# Mutating a minibinder against a chromosome partitioning ATPase

The target is a chromosome partitioning ATPase: MVKEDPDCKVISFINMKGGVGKTTLCINTADNLAQDGNKILIIDMDPQFNATQALLLQMQRQKTLSKNNNTSSDKVFSEDVKAELDSSKTYRKLSKEGKTIMQLFGSTDPNKNSLNIIMNFSDKIDFIPGDLELSSVVAGDTAGKESAINQYIIENGLDKKYNYVLIDCPPTWSILTHASLFASDYYIIPSKIDFYSSIGINSLQNKINEKLLNNFSYKQLSSARNKILINLGIIFSMTTGLMAENSIRQTVKNDFDSSIPIFNVEIPLIRSASTSFIFYSEVKDNSTYSNLTNGFNKFMSLLKTKLQNGNELKENEK

The starting minibinder: MTIKELKEEFNFLMSAYRFILQLNSARLDTGMTEETKERIDQLFDEVEERMEEFYEKVKEHAKSQ

A model of the two together, with the target as the first chain:
Amino acid sequence: MVKEDPDCKVISFINMKGGVGKTTLCINTADNLAQDGNKILIIDMDPQFNATQALLLQMQRQKTLSKNNNTSSDKVFSEDVKAELDSSKTYRKLSKEGKTIMQLFGSTDPNKNSLNIIMNFSDKIDFIPGDLELSSVVAGDTAGKESAINQYIIENGLDKKYNYVLIDCPPTWSILTHASLFASDYYIIPSKIDFYSSIGINSLQNKINEKLLNNFSYKQLSSARNKILINLGIIFSMTTGLMAENSIRQTVKNDFDSSIPIFNVEIPLIRSASTSFIFYSEVKDNSTYSNLTNGFNKFMSLLKTKLQNGNELKENEK
Amino acid sequence: MTIKELKEEFNFLMSAYRFILQLNSARLDTGMTEETKERIDQLFDEVEERMEEFYEKVKEHAKSQ
């Protein structure tokens, strides 16, 4: 008979540096996988909750903006302000009602409806909102919290409900990143091309080896579940093609540990009039974005191949 | 009043709102009094009112263009 592997893959998007396009890539990966018919859960683990803001804003924009093709930039800004206002009111309500990821770290009350933190974004995509209060979890007692996300997934059968759980990790090493990776089968490292990229990524790899893979609780889980954490590799994003970047590209790539894979594609930065989040599927027919969408689609093709090969690796090691 | 200046004012308002969200997230902590919860709700109402007033200012700017 074929495999007994779980049909759910938990994937963390992680880097020790902010501003690398991690959140945008996480959400657009979810959107691409959903278009293949997969059920996706996005977990926002960043205290800055950028993924939550982007998703809520998109939900509001879909209610108000849709098919206007004759709108001035000032009217577009006016509609953007309204969408931001309405999405912020929505988040206030979620936060006030405790319907965020913070519920996993703040209480162990077994009588709570733990599924009430899962919000529907679209037909195939759900998400768990992030929470600024996660910053207090980092500062407080972290004992036992490394398994919180994994326990939540297992106890609520989410590994039987979703084909993918995508975790948008914060840009620093903490209990939040530890808990995210503890729950993960794979991780992806979005990065810019700059001199500091190798320092951050090599540091991340050292943290994973020292803090996660050597952790007693994780070794118990890994042994009991035959679980392996697979590094899917570095994906260079927000690339410019400018002289400064080109002059260091190969040096930066050579500075990484040779065991860390690098996706053979880059996702370029597009200097549009807007700095807001973009769903790549909504600009697929726009020639201004063709390099972006081509790069992203090639990344997704490579990612899906790696995920298939990862399944074969896990099967062989059982 | 330029669109750039309006965008800068918007960024300041959003920063204030995010700060109040942080205060509100502490509501899950059992130590928060009802008086404090009401004050946080009042702060939200005040910032939301200012955001609504700002939205009207942005709409008036868009009409003048």

All structures and binding effects here are computed predictions, not laboratory measurements.

## 1. What do larger side chains at 26 and 58 do?

The first variant changes binder alanine 26 to lysine and valine 58 to tyrosine. Ala26 has no lasting contact, while Val58 rests against target Phe77, Ser78 and Val81.

Result: Predicted affinity is much lower, and no reliable complex emerges. Tyrosine may be too bulky here, though Lys26 could also contribute.

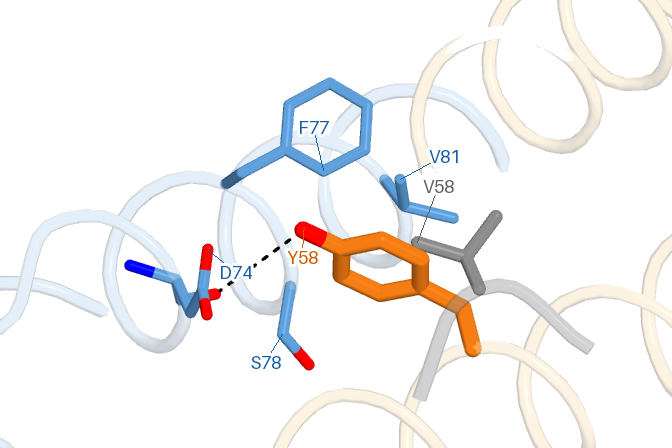
Valine 58 to tyrosine near target Asp74, Phe77, Ser78 and Val81, with the old side chain gray, the new orange and target residues blue. In every panel, a dashed line is a polar contact in that particular model; the description keeps to bonds found in a majority of the models.

## 2. How does tyrosine fare at 61?

Binder histidine 61, which only grazes target Asp74, changes to tyrosine.

Result: The ranking is essentially unchanged. Tyr61 lies against Asp74, apparently to little benefit, and the starting design remains the incumbent.

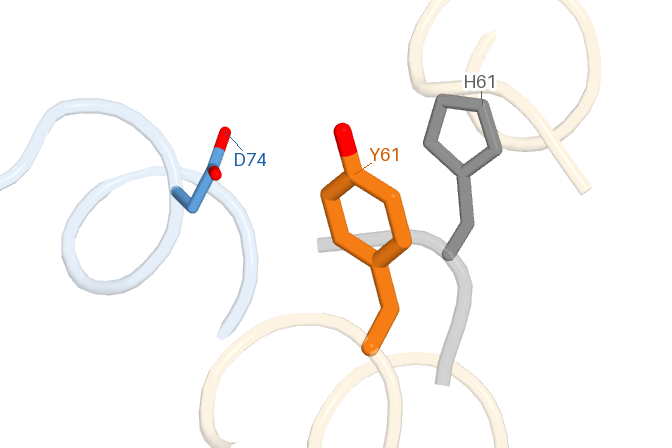
Histidine 61 to tyrosine beside target Asp74.

## 3. What happens with shorter side chains at 7, 21 and 65?

Lysine 7 changes to isoleucine, leucine 21 to alanine and glutamine 65 to alanine. Lys7 touches target Phe77, Leu21 meets Phe49, Tyr91 and Arg92, and Gln65 contacts Asp74.

Result: This variant ranks far worse, with its placement uncertain. Losing leucine's hydrophobic bulk is a plausible but unproven cause.

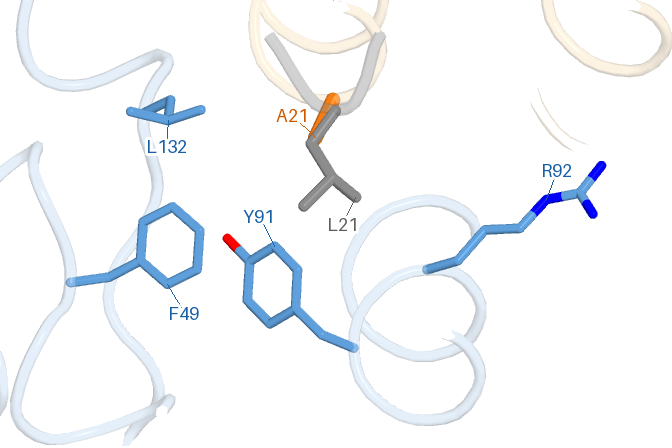
Leucine 21 to alanine, overlaid on the earlier pose near target Phe49, Tyr91, Arg92 and Leu132.

## 4. Do histidine at 10 and serine at 45 suit the interface?

Phenylalanine 10 changes to histidine and aspartate 45 to serine. Phe10 covers target Val81 and Glu84; Asp45 forms a salt bridge with target Arg92.

Result: The pair is expected to hurt binding, and the model finds no dependable pose. Reduced hydrophobic contact, the missing charge or both could be responsible.

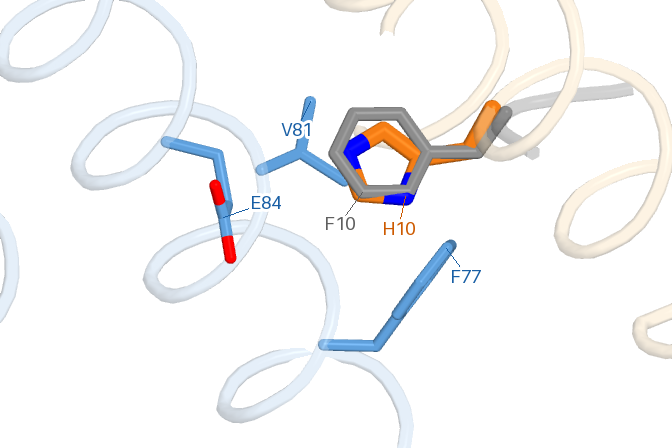
Phenylalanine 10 to histidine, overlaid on the earlier pose near target Phe77, Val81 and Glu84.

## 5. What does a positive charge at 28 do?

Binder leucine 28, which sits against target Gly98 and Met102, changes to arginine.

Result: Predicted affinity is much higher, making this the incumbent. Arg28 lies along target Glu133 and forms a salt bridge with it, while binder Ser25 gains contact with target Leu132. A long, positive side chain probably complements this acidic spot better than leucine does.

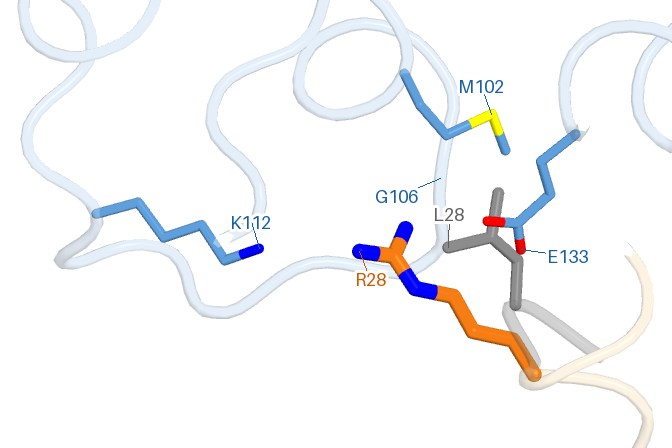
Leucine 28 to arginine near target Met102, Gly106, Lys112 and Glu133, with the earlier binder overlaid on the variant's pose.

## 6. Can position 51 be polar?

Binder methionine 51, which leans on target Leu85, changes to asparagine.

Result: The mutation is predicted to be very harmful, leaving no trustworthy pose. A short, polar amide likely makes a poor partner for leucine.

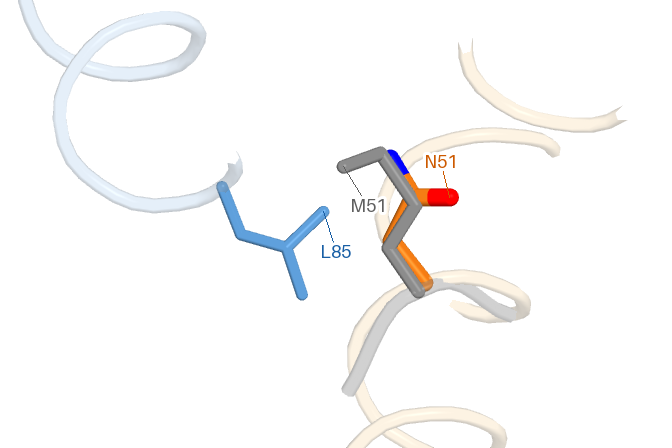
Methionine 51 to asparagine beside target Leu85.

## 7. What about charges at 14 and 24?

Methionine 14 changes to lysine and asparagine 24 to glutamate. In the incumbent, Met14 just brushes target Glu84 and Ser88, and Asn24 skims Ser95.

Result: The variant comes out ahead in the prediction and becomes the incumbent. Lys14 settles against target Glu84, while Glu24 lightly touches Ser95 and Lys96. Binder Met51 also reaches Glu84, and Gln65 leaves target Asp74. Both new charges sit near opposite ones, which may explain the gain.

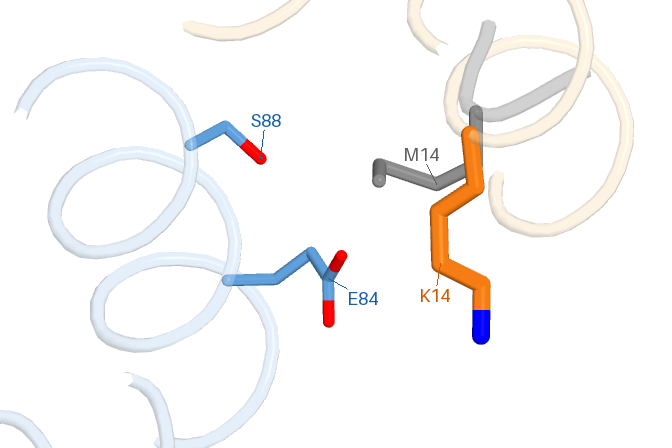
Methionine 14 to lysine near target Glu84 and Ser88.

## 8. How does leucine fit at 10 and 41?

Phenylalanine 10 and aspartate 41 both change to leucine. Phe10 now spans target Phe77, Val81 and Glu84, and Asp41 forms salt bridges with target Arg92 and Lys96.

Result: Predicted affinity drops sharply. Leu10 loses Glu84, and Leu41 hardly reaches Arg92. Binder Tyr17 loses its hydrogen bond to target Ser88, and Ser25 parts from Leu132 and Glu133. These losses seem to outweigh binder Lys14's new salt bridge with Glu84 and Gln65's return to Asp74.

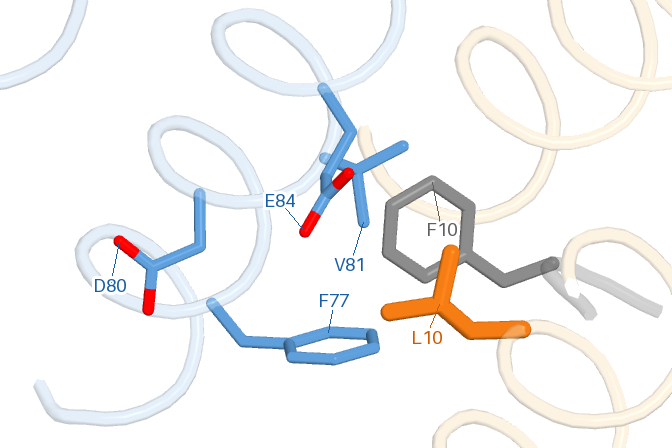
Phenylalanine 10 to leucine near target Phe77, Asp80, Val81 and Glu84.

## 9. What do mutations at 3, 7 and 59 do?

Isoleucine 3 changes to methionine, lysine 7 to arginine and lysine 59 to aspartate. The first two contact target Phe77, while Lys59 scarcely touches Ser78.

Result: The trio is predicted to be helpful and joins the incumbent. Met3 and Arg7 stay on Phe77, and Asp59 hydrogen-bonds to Ser78, although binder Ser25 stops packing against target Glu133. The new bond or a better fit around the ring may help, but their effects cannot be separated.

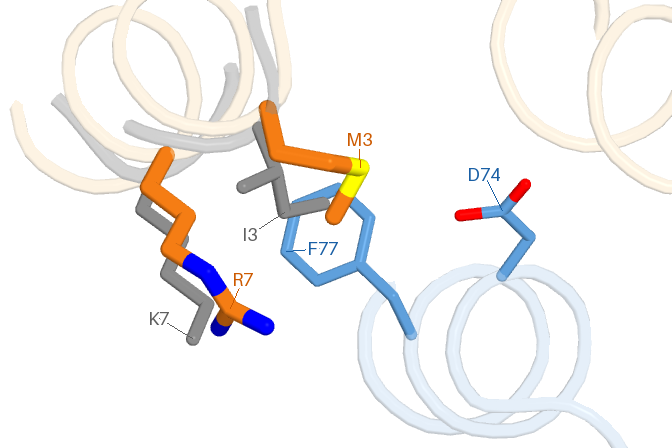
Isoleucine 3 to methionine and lysine 7 to arginine near target Asp74 and Phe77.

## 10. How do leucine at 51 and histidine at 55 compare?

Methionine 51 changes to leucine and tyrosine 55 to histidine. Met51 touches target Glu84 and Leu85; Tyr55 lies over Val81 and Lys82.

Result: The pair is predicted to be harmless but no improvement, so the incumbent stays. Leu51 keeps only Leu85, which binder Glu48 now touches too. His55 retains tyrosine's contacts and hydrogen-bonds to target Ser78. Leucine presumably preserves the hydrophobic contact that asparagine could not.

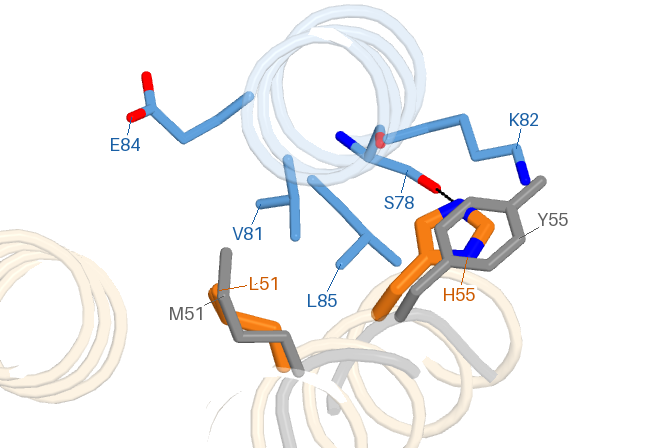
Tyrosine 55 to histidine and methionine 51 to leucine near target Ser78, Val81, Lys82, Glu84 and Leu85.

## 11. What if histidine at 55 comes with threonine at 11?

Tyrosine 55 changes to histidine again, alongside asparagine 11 to threonine. Tyr55 contacts target Val81 and Lys82, whereas Asn11 has no consistent partner.

Result: This ranks level with the incumbent and is not kept. Thr11 finds no steady partner either, and His55 again bonds to target Ser78 without evident gain.

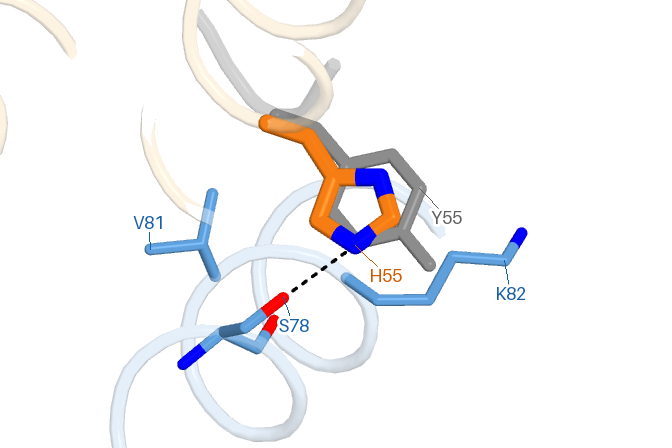
Tyrosine 55 to histidine near target Ser78, Val81 and Lys82.

## 12. Are arginine and lysine interchangeable at 28?

Binder arginine 28 changes to lysine. In the incumbent, it hydrogen-bonds to target Ser95 and rests on Glu133.

Result: Predicted affinity holds steady, and arginine stays. Lys28 keeps the Glu133 contact without bonding to Ser95, suggesting that length and positive charge matter more than those bonds.

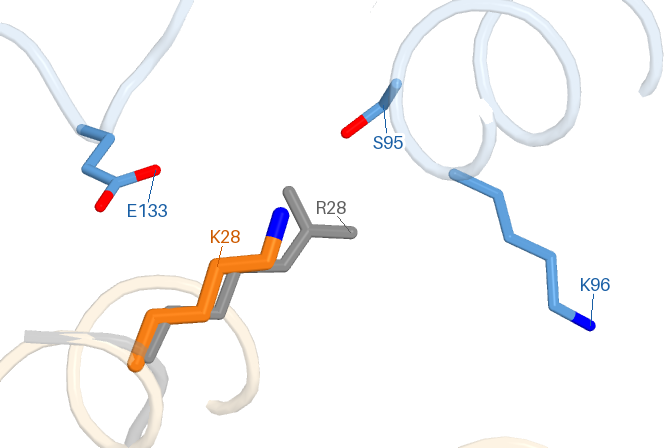
Arginine 28 to lysine near target Ser95, Lys96 and Glu133.

## 13. What does resizing 25, 48 and 58 do?

Serine 25 changes to methionine, glutamate 48 to aspartate and valine 58 to tyrosine. Ser25 hydrogen-bonds to the backbone of target Glu133. Glu48 touches target Lys89 and pairs with Arg92, and Val58 meets Phe77 and Ser78.

Result: The variant falls far behind in the prediction, with no convincing binding mode. Tyr58 is again a suspect, but losing serine's hydroxyl or glutamate's reach could also matter.

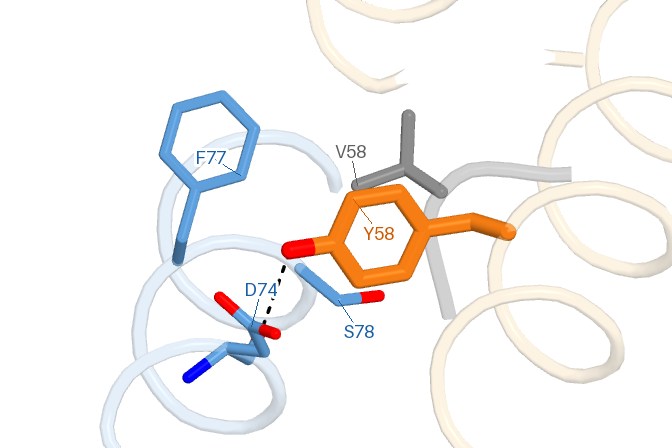
Valine 58 to tyrosine near target Asp74, Phe77 and Ser78.

## 14. What about smaller residues at 55 and 58?

Tyrosine 55 changes to histidine and valine 58 to alanine. Tyr55 sits on target Val81 and Lys82, and Val58 on Phe77 and Ser78.

Result: The ranking is about the same, so the incumbent stands. Both replacements keep those contacts, and His55 bonds to Ser78. Position 58 seems to tolerate shrinking better than growing.

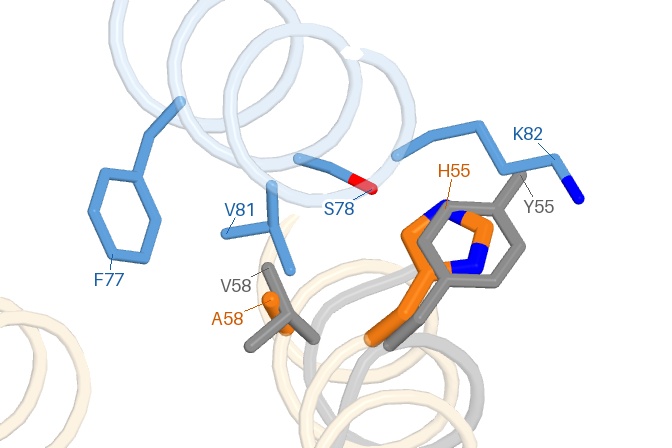
Tyrosine 55 to histidine and valine 58 to alanine near target Phe77, Ser78, Val81 and Lys82.

## What this target wants from a binder

The best design is variant 9, which includes the mutations from variants 5 and 7 and ranks far above the start in predicted affinity: MTMKELREEFNFLKSAYRFILQLESARRDTGMTEETKERIDQLFDEVEERMEEFYEKVDEHAKSQ

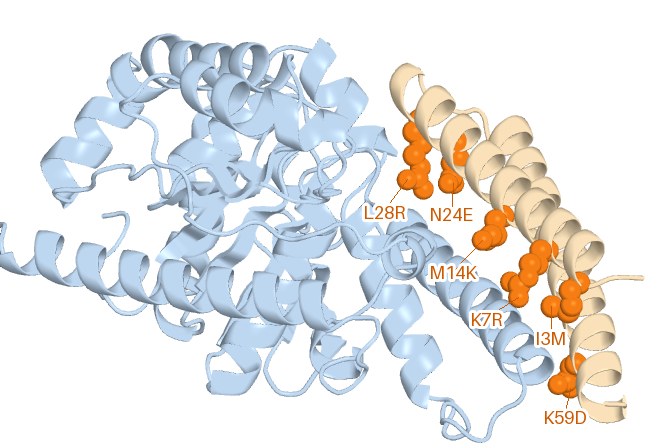
The final complex, with the target pale blue, the binder pale orange and mutated side chains as orange spheres.

The predictions favor hydrophobic cover for target Phe77, Val81, Leu85 and Tyr91, supplied by binder residues including Met3, Phe10, Leu21 and Phe54. Position 51 takes methionine or leucine, 55 tyrosine or histidine, and 58 a small side chain.

They also favor complementary charge. The clearest gain comes from a long, positive residue at binder position 28, beside target Glu133. Binder Lys14 meets target Glu84, while the binder's acidic Asp41, Asp45, Glu48 and Glu52 face target Lys89, Arg92 and Lys96. Hydrogen bonds from binder Tyr17, Arg18, Ser25 and Asp59 complete the modelled interface.

The firmest predicted thing to avoid is a short, polar residue at 51. Tyrosine at 58, smaller residues at 10 or 21, and removing or shortening the acids facing target Arg92 also look risky, though each was tested only alongside other mutations.